# A nanobody against the inhibitor I9 domain-containing protein

The target was the inhibitor I9 domain-containing protein from Saccharomycetales.

Target sequence: MSFKDYIITLKEQASEADVASVKSKVSELGGTIKNEFSLIKGFTASLPVIHFDSIKKHEHVFNVEEDQEVKTQ

Starting nanobody, numbered sequentially along the chain: QVQLQESGGGLVQPGGSLRLSCAASGFDVSTSMMSWVRQAPGEGREWVSTIFRDEDTTYYADSVEGRFTIARDNVKNTLYLLMDSLKSDDTAVYYCARLTSGSGSRTFEYWGQGTQVTVSS

Modelled complex:
Amino acid sequence: MSFKDYIITLKEQASEADVASVKSKVSELGGTIKNEFSLIKGFTASLPVIHFDSIKKHEHVFNVEEDQEVKTQ
Amino acid sequence: QVQLQESGGGLVQPGGSLRLSCAASGFDVSTSMMSWVRQAPGEGREWVSTIFRDEDTTYYADSVEGRFTIARDNVKNTLYLLMDSLKSDDTAVYYCARLTSGSGSRTFEYWGQGTQVTVSS
Repeated sequence: MSFKDYIITLKEQASEADVASVKSKVSELGGTIKNEFSLIKGFTASLPVIHFDSIKKHEHVFNVEEDQEVKTQ
Repeated sequence: QVQLQESGGGLVQPGGSLRLSCAASGFDVSTSMMSWVRQAPGEGREWVSTIFRDEDTTYYADSVEGRFTIARDNVKNTLYLLMDSLKSDDTAVYYCARLTSGSGSRTFEYWGQGTQVTVSS
């Protein structure tokens, strides 16, 4: 099973309960929550690649993209 | 060293327009989730807009959608916020921020002093 790290951003109107529901779905699908954002509704998670689409299509999710290393100098 | 420098703020009448700039060094804006955040006097910080790494997807707070545009110029390594139809409620110090990726420890980073936008009624 192939895993990747993702940035999962929720819609602005999502409630705290809605955010918790998306996190629970990620965990149910075999993912692991890594870090949560404070000023935007979202978090990073490790998730099986095969479940990317189901999370991206979730009603409270705005966007899912791979969490790739940002080069610093 | 990662550095961000905001500029382009000023005094403007309601209905006016401004373009804010955020010059970045020490990293590529093209490979980062970048955001604008603002803080009005006596208030907490408020998220304004985010531009995502993939396909330059953009997202706006409901309070600014349709009036503000986030953009970046990868050649100049600069993030922009184009503000139209400004209202007195838009008066704030505006900060650009890089969202950390891959490291897991931060949600937003503020690197500059911000730029003041004042909309006089």

All structures and binding changes described here were predicted by a computational model, and none was observed experimentally.

## CDR2 and CDR3 against the target's strands

Trial 1 made T57L and T107G, and the predicted effect was positive. In CDR2, Thr57 had rested against the target's Phe62, and the longer, nonpolar leucine reached Asn63 as well. In CDR3, position 107 gave up its contact with target Phe37, while Gly107 and Ser105 formed backbone hydrogen bonds to target Asn35. Either fuller packing or a more pliable loop could explain the gain. Both mutations were carried forward.

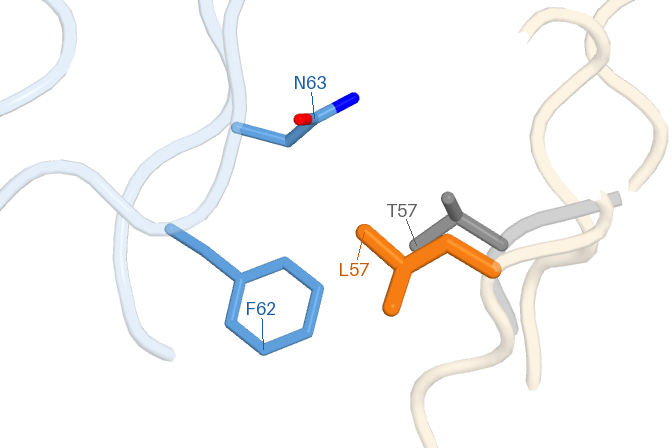
T57L beside target Phe62 and Asn63, with the old side chain gray, the new one orange and target residues blue. Here and below, any dashes link polar atoms that lie close in one sampled model; some don't hold up in repeat predictions, and the text doesn't count them.

Trial 2 paired L57T with L99I and was predicted to bind worse than the best design so far. The restored threonine lost target Asn63. In CDR3, Leu99 had touched target Phe37 and Ile40, whereas isoleucine reached only Phe37. Hydrogen bonds from binder Asp28 to target Gln73 and from binder Glu109 to the target's Ser38 backbone also disappeared. With packing thinner at both mutated sites, neither could be blamed alone, and the pair was dropped.

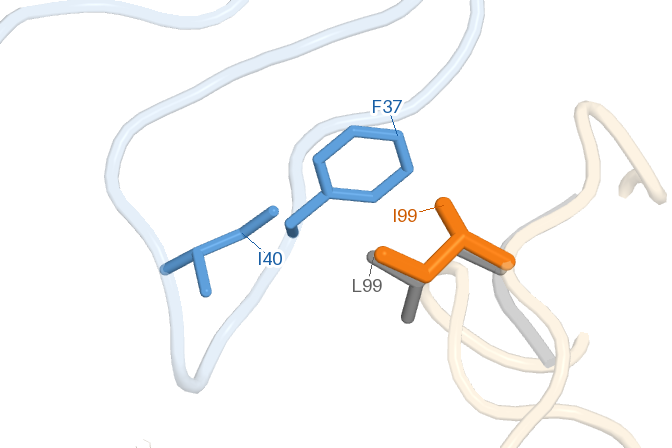
L99I next to target Phe37 and Ile40.

In trial 3, R53T and E109M left predicted binding about the same. Thr53 in CDR2 kept arginine's backbone hydrogen bond to target Glu65 and added one through its hydroxyl, but no longer reached Gln68. In CDR3, Glu109 had lain against target Phe37 and hydrogen-bonded to Ser38; methionine exchanged these for a nonpolar contact with Ile40. Gains and losses may have cancelled, and neither mutation was kept.

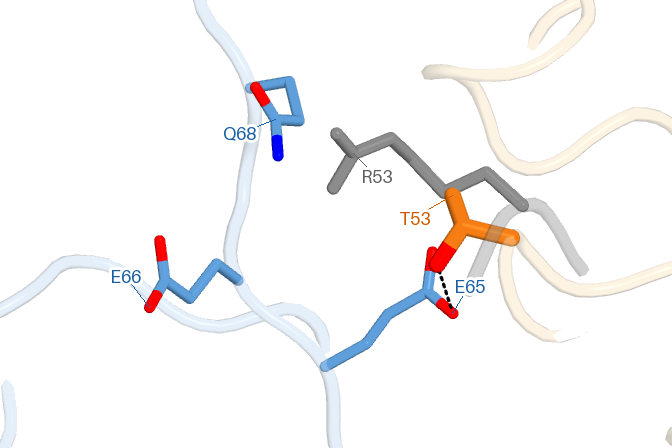
R53T with target Glu65, Glu66 and Gln68.

Trial 4 combined F27I, L57Y, S101V and F108K, with an essentially neutral predicted effect. Ile27 in CDR1 met target Val70 as phenylalanine had, while Tyr57 traded target Phe62 for Lys56 and kept Asn63. In CDR3, Ser101 had only grazed the target, but valine settled against its Asn35 and Phe37 and made a backbone hydrogen bond to its Thr44. Meanwhile binder Leu99 lost Phe37, and Lys108 found no lasting partner. The contacts seemed merely redistributed, and the set was not adopted.

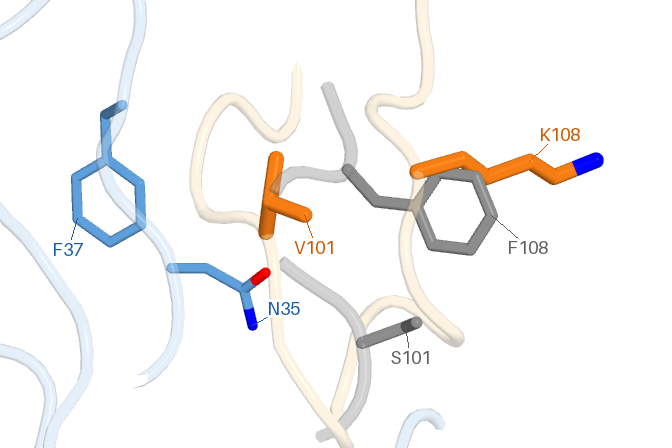
S101V and F108K near target Asn35 and Phe37, with the old binder overlaid on the new pose.

R53H and E55Q, in trial 5, were expected neither to help nor to hurt, and were not retained. His53 preserved the backbone hydrogen bond to target Glu65 and gained a hydrogen bond to Gln68. Binder position 55 made no stable contact in either form. Arginine, threonine and histidine had all supported the same backbone bond from position 53, which may explain the tolerance there.

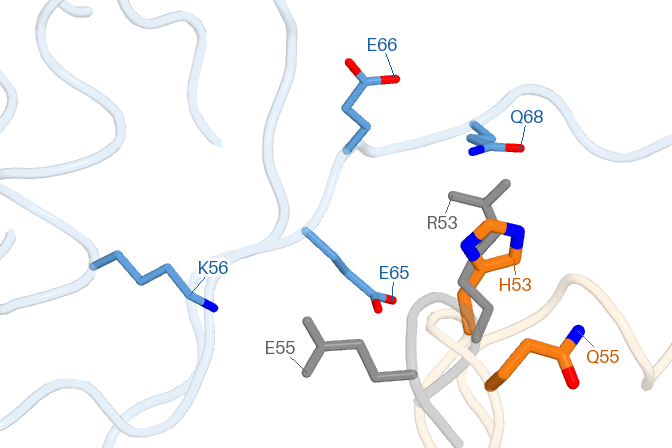
R53H and E55Q with target Lys56, Glu65, Glu66 and Gln68.

## The aromatic residues of CDR2

Trial 6 introduced Y59W and R106T, giving a design less likely to bind, by the model. Tyr59 had lain against target Lys11 and Phe62 and hydrogen-bonded to the backbone of Glu12. Tryptophan, bulkier and without a hydroxyl, kept Phe62 but turned to Thr9 and Ile40, losing that bond. The binder's framework Trp47 also lost its contact with Glu12. Position 106 in CDR3 stayed at the fringe, and both mutations were discarded.

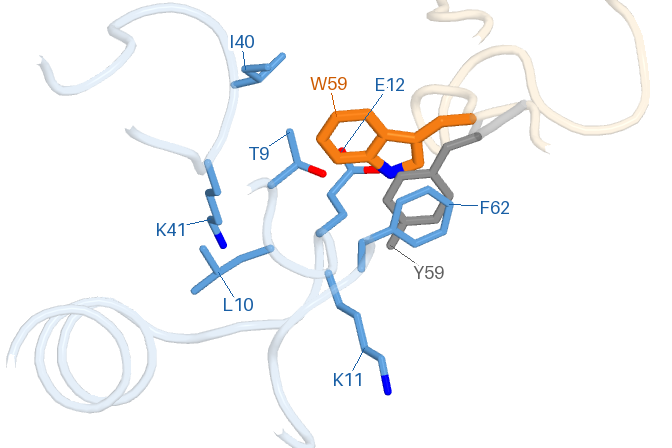
Y59W among target Thr9, Lys11, Glu12, Ile40 and Phe62.

Trial 7 tried Y59W with G26Y, and the predicted effect was again negative. Position 26 in CDR1 only brushed the target's C-terminal end, before and after. Trp59 rearranged its contacts as in trial 6, and this time binder Glu109 also lost its hydrogen bonds to target Ser38. Two setbacks with different partners pointed to the tryptophan, although it was never tested alone. Neither mutation was kept.

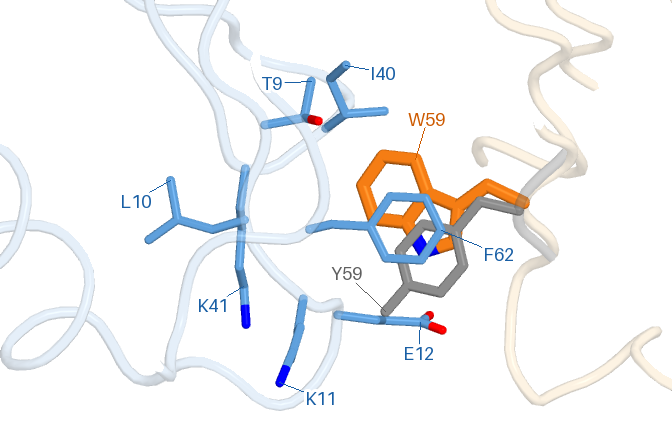
Y59W in trial 7, with target Thr9, Lys11, Glu12, Ile40 and Phe62.

With S32V and F52R, trial 8 was predicted to bind far worse and was set aside. Ser32 in CDR1 had scarcely met the target, whereas Phe52 had sat among target Thr9, Phe62, Asn63 and Glu65. The model could not place the mutant reliably, so its new contacts were unknown. Replacing a well-surrounded aromatic ring with a flexible, charged chain was the likelier cause.

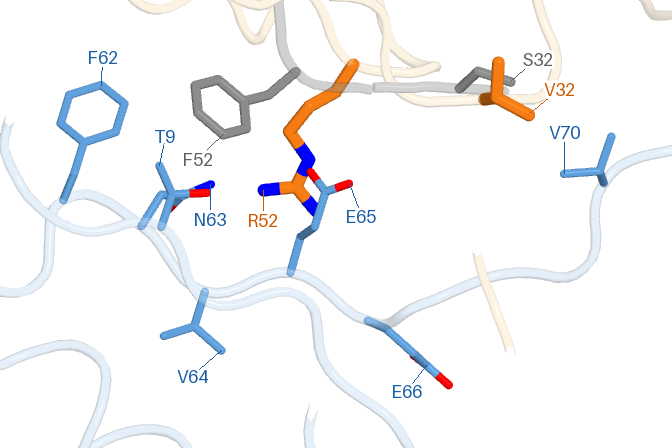
F52R and S32V with target Thr9, Phe62, Asn63, Glu65 and Val70.

## CDR3 and the target's loop from Phe37 to Ile40

Trial 9 made T58S and L99D, which were expected to hurt. Position 58 in CDR2 remained marginal, near target Phe62. Asp99 kept leucine's contact with target Phe37 but lost Ile40, and the binder's framework Val37 and Arg45 both lost target Leu39. A carboxylate is costly to remove from water, and these nonpolar side chains probably offered it little in return. The pair was rejected.

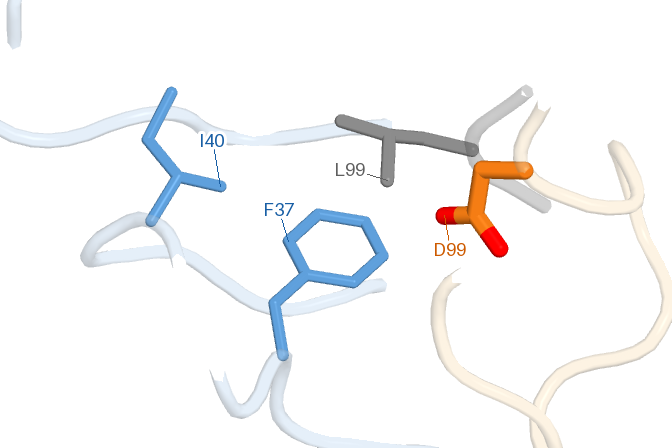
L99D beside target Phe37 and Ile40.

Trial 10 brought M33V and L99I together, and the design was predicted to bind better. Val33 in CDR1 held methionine's contact with target Ile7. Ile99 touched target Leu39 in addition to Phe37 and Ile40, although some contacts went elsewhere, including that of binder Val37 with Leu39. In trial 2, alongside Met33 and Thr57, isoleucine had reached only Phe37, so its fit apparently depended on the rest of the binder. Both mutations joined the best design so far.

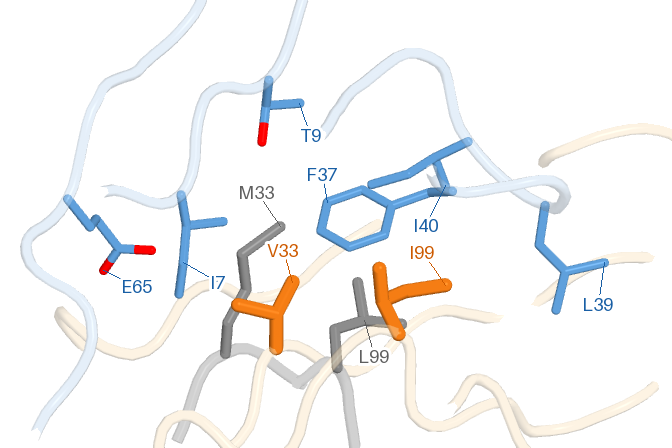
L99I and M33V with target Ile7, Phe37, Leu39 and Ile40.

For trial 11, with E55G, L57T, I99L and G104R, the predicted effect was strongly negative. The binder shifted on the target. Thr57 lost target Asn63, Leu99 retained only target Phe37, and Val33 came away from target Ile7. Arg104 in CDR3 lacked glycine's backbone hydrogen bond to target Asp67, while position 55 remained unengaged. Reduced packing in all three CDRs plausibly accounted for the drop, and the set was dropped.

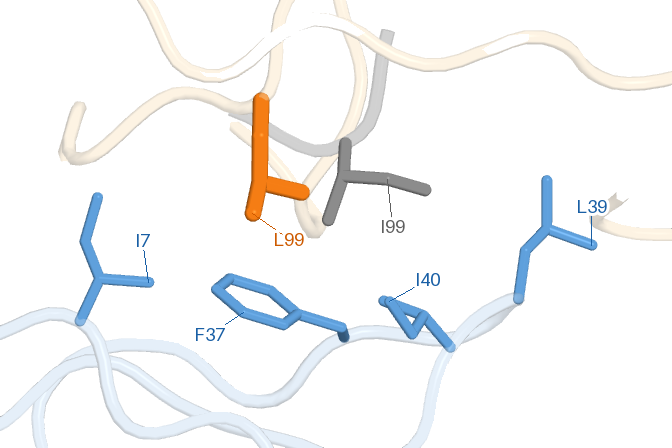
I99L with target Ile7, Phe37, Leu39 and Ile40.

Trial 12 combined T31N, T100Q, G104R and F108S, and the result was more likely to bind, by the model. Thr100 in CDR3 had contacted target Ile7 and Phe37. Glutamine, longer and tipped with an amide, kept both, extended to Thr44 and Asp67, and hydrogen-bonded to Asp67. Binder Asn31, Arg104 and Ser108 had no persistent partners, and the backbone bond from position 104 to Asp67 was lost. Gln100 was thus the most plausible contributor, though no variant isolated it. All four mutations were carried forward.

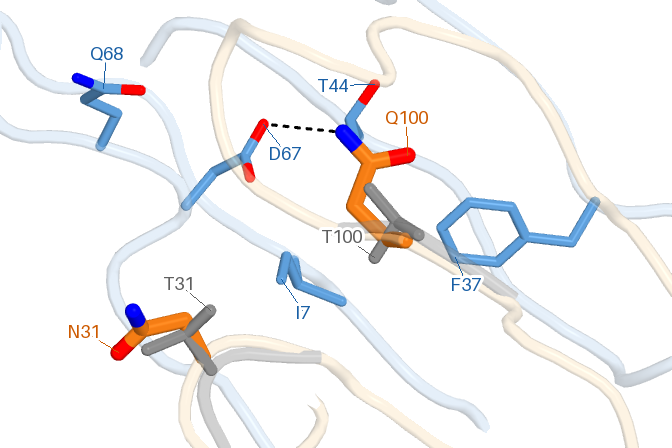
T100Q and T31N with target Ile7, Phe37, Thr44, Asp67 and Gln68.

## CDR2 along the target's Phe62 strand

F52T and R53Y, in trial 13, were expected to hurt greatly and were not kept. Threonine removed the ring that had nestled among target Thr9, Phe62, Asn63 and Glu65. Tyrosine replaced an arginine that by then formed a salt bridge with target Asp67 and a hydrogen bond to the Glu66 backbone. No trustworthy bound structure emerged. The parallel with trial 8 suggested a need for Phe52, though losing the positive charge beside an acidic stretch may also have mattered.

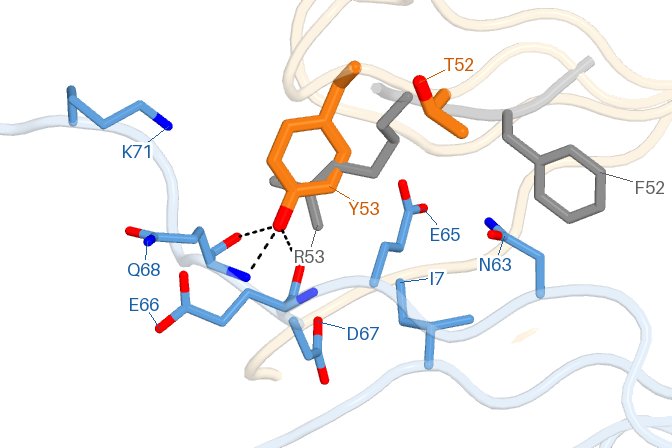
R53Y and F52T near target Asn63, Glu65, Glu66 and Asp67.

Trial 14 made Y59H and G107Y, and the design was predicted to bind worse. His59 still touched target Lys11 and Phe62, but the shorter side chain made no hydrogen bond to the Glu12 backbone. Tyr107 gained no firm contact where glycine had skimmed target Asn35, and binder Phe52 lost target Asn63. As with tryptophan, a ring alone seemed insufficient at position 59. The best design so far stood.

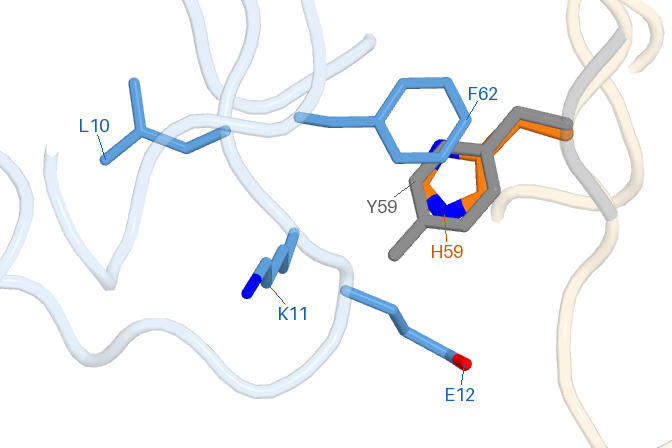
Y59H beside target Leu10, Lys11, Glu12 and Phe62.

## Around the target's Ile7, Leu39 and Ile40

In trial 15, S35F and G102N had a negative predicted effect. Ser35 in CDR1 had hardly reached target Ile40, while phenylalanine pressed against both Leu39 and Ile40. However, binder Ile99 lost Leu39, and binder Val33 and Gln100 lost target Ile7. Position 102 in CDR3 made only glancing contacts in either form. The added ring may have displaced more useful packing than it supplied, and the pair was left behind.

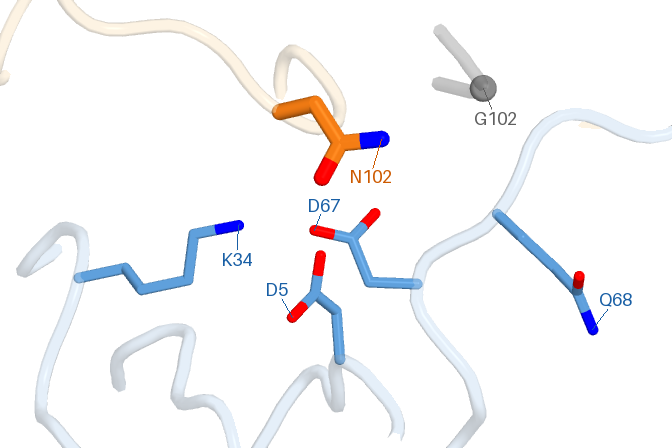
G102N with target Asp5, Lys34, Asp67 and Gln68, the old binder overlaid on the new pose.

Trial 16 introduced V33I and I99L, making the design much less likely to bind, by the model. Ile33 still met target Ile7, and Leu99 still met target Phe37, Leu39 and Ile40, so the contacts at the mutated sites did not explain so large a drop. Elsewhere, binder Arg45 lost Leu39, binder Gln100 lost Ile7, and binder Arg53 exchanged its backbone bond to target Glu65 for a salt bridge. Small changes of shape may have unsettled a close fit. Neither mutation was retained.

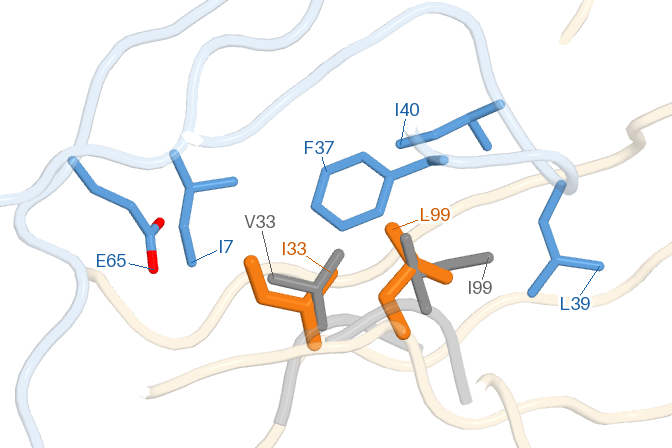
I99L and V33I with target Ile7, Phe37, Leu39, Ile40 and Glu65.

Trial 17 placed A97I and G107H in CDR3, and they were expected to hurt. Ile97 made a fuller contact with target Leu39 than alanine had. His107 did not engage the target, and binder Phe52 lost target Asn63, just as when tyrosine occupied position 107 in trial 14. That recurrence hinted that a bulky ring suited this loop position poorly, though neither trial separated its mutations. Both were discarded.

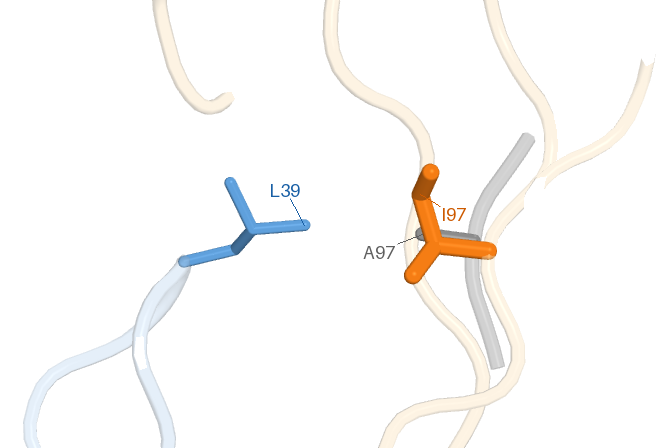
A97I next to target Leu39.

With T50R and I99W, trial 18 was predicted to bind much worse. Thr50 in CDR2 had lain just within reach of target Ile40, which binder Ile99 also contacted along with Phe37 and Leu39. The mutant's placement was too uncertain for contacts to be read. Two large side chains, one of them charged, may have overcrowded this nonpolar patch, and they were not adopted.

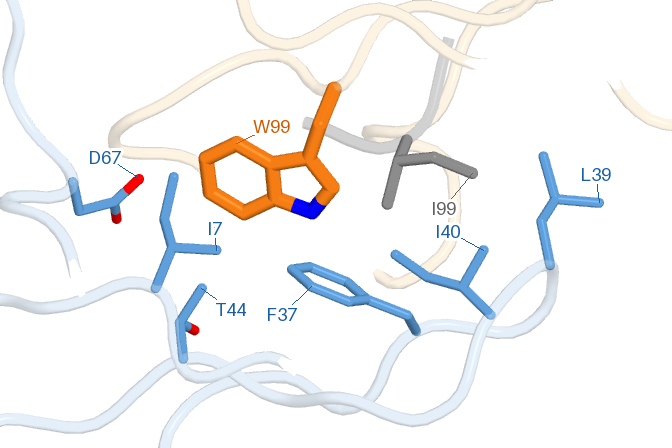
I99W among target Ile7, Phe37, Leu39 and Ile40.

Trial 19 made Y59K and Q100V, with a large negative predicted effect. Lys59 stayed against target Phe62 but hydrogen-bonded to the backbone of Leu10 instead of Glu12. Val100 kept target Ile7 and Phe37 but, being short and nonpolar, lost Thr44 and the hydrogen bond to Asp67. Binder Asp62 also lost its backbone bond to target Glu12, and binder Phe52 lost target Asn63. Disturbing two polar anchors at once probably explained the size of the loss, and the pair was rejected.

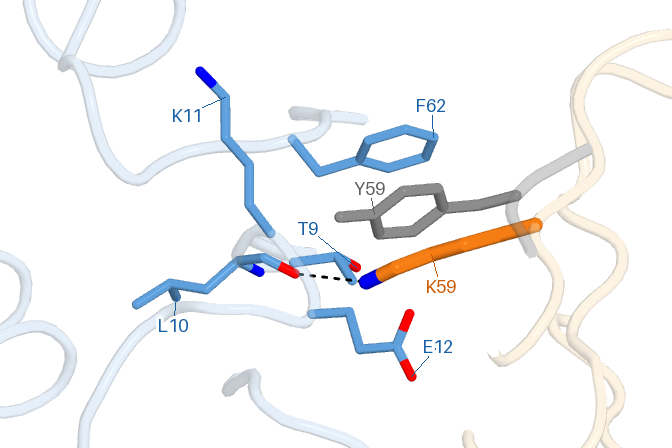
Y59K with target Thr9, Leu10, Lys11, Glu12 and Phe62.

## The whole interface

The best design overall came from trial 12 and carried T31N, M33V, T57L, L99I, T100Q, G104R, T107G and F108S. It was predicted to bind far better than the starting nanobody, and its interface was modelled with confidence.

Final sequence: QVQLQESGGGLVQPGGSLRLSCAASGFDVSNSVMSWVRQAPGEGREWVSTIFRDEDLTYYADSVEGRFTIARDNVKNTLYLLMDSLKSDDTAVYYCARIQSGSRSRGSEYWGQGTQVTVSS

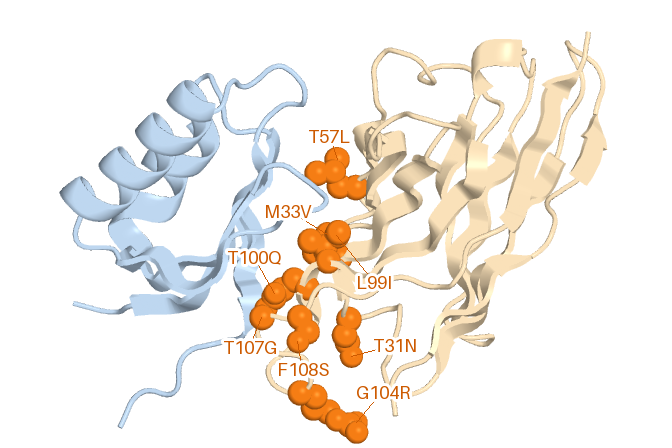
The final complex, with the target pale blue, the binder pale orange and side chains that differ from the start as orange spheres.

In CDR2, the predictions favored a cluster around target Phe62: an aromatic Phe52, a leucine at 57 that also reached target Asn63, and Tyr59 with its hydrogen bond to the target's Glu12 backbone. Binder position 53 appeared more tolerant while its backbone bond to target Glu65 survived, and arginine there could also pair with target Asp67.

At the target's nonpolar Ile7, Phe37, Leu39 and Ile40, they favored the compact, branched pair of binder Val33 and Ile99, supported by framework Arg45, Trp47 and Trp111. Long polar side chains suited the rim, with binder Gln100 hydrogen-bonding to target Asp67 and binder Glu109 to target Ser38. Glycine was favored at binder position 107.

The predictions argued against replacing binder Phe52 or Tyr59, returning to threonine at 57 or leucine at 99, putting charge or bulk at 50 or 99, and adding large rings at 35 or 107. Because mutations always came in groups, these preferences remained inferences, but added bulk was generally disfavored when it cost packing that was already in place.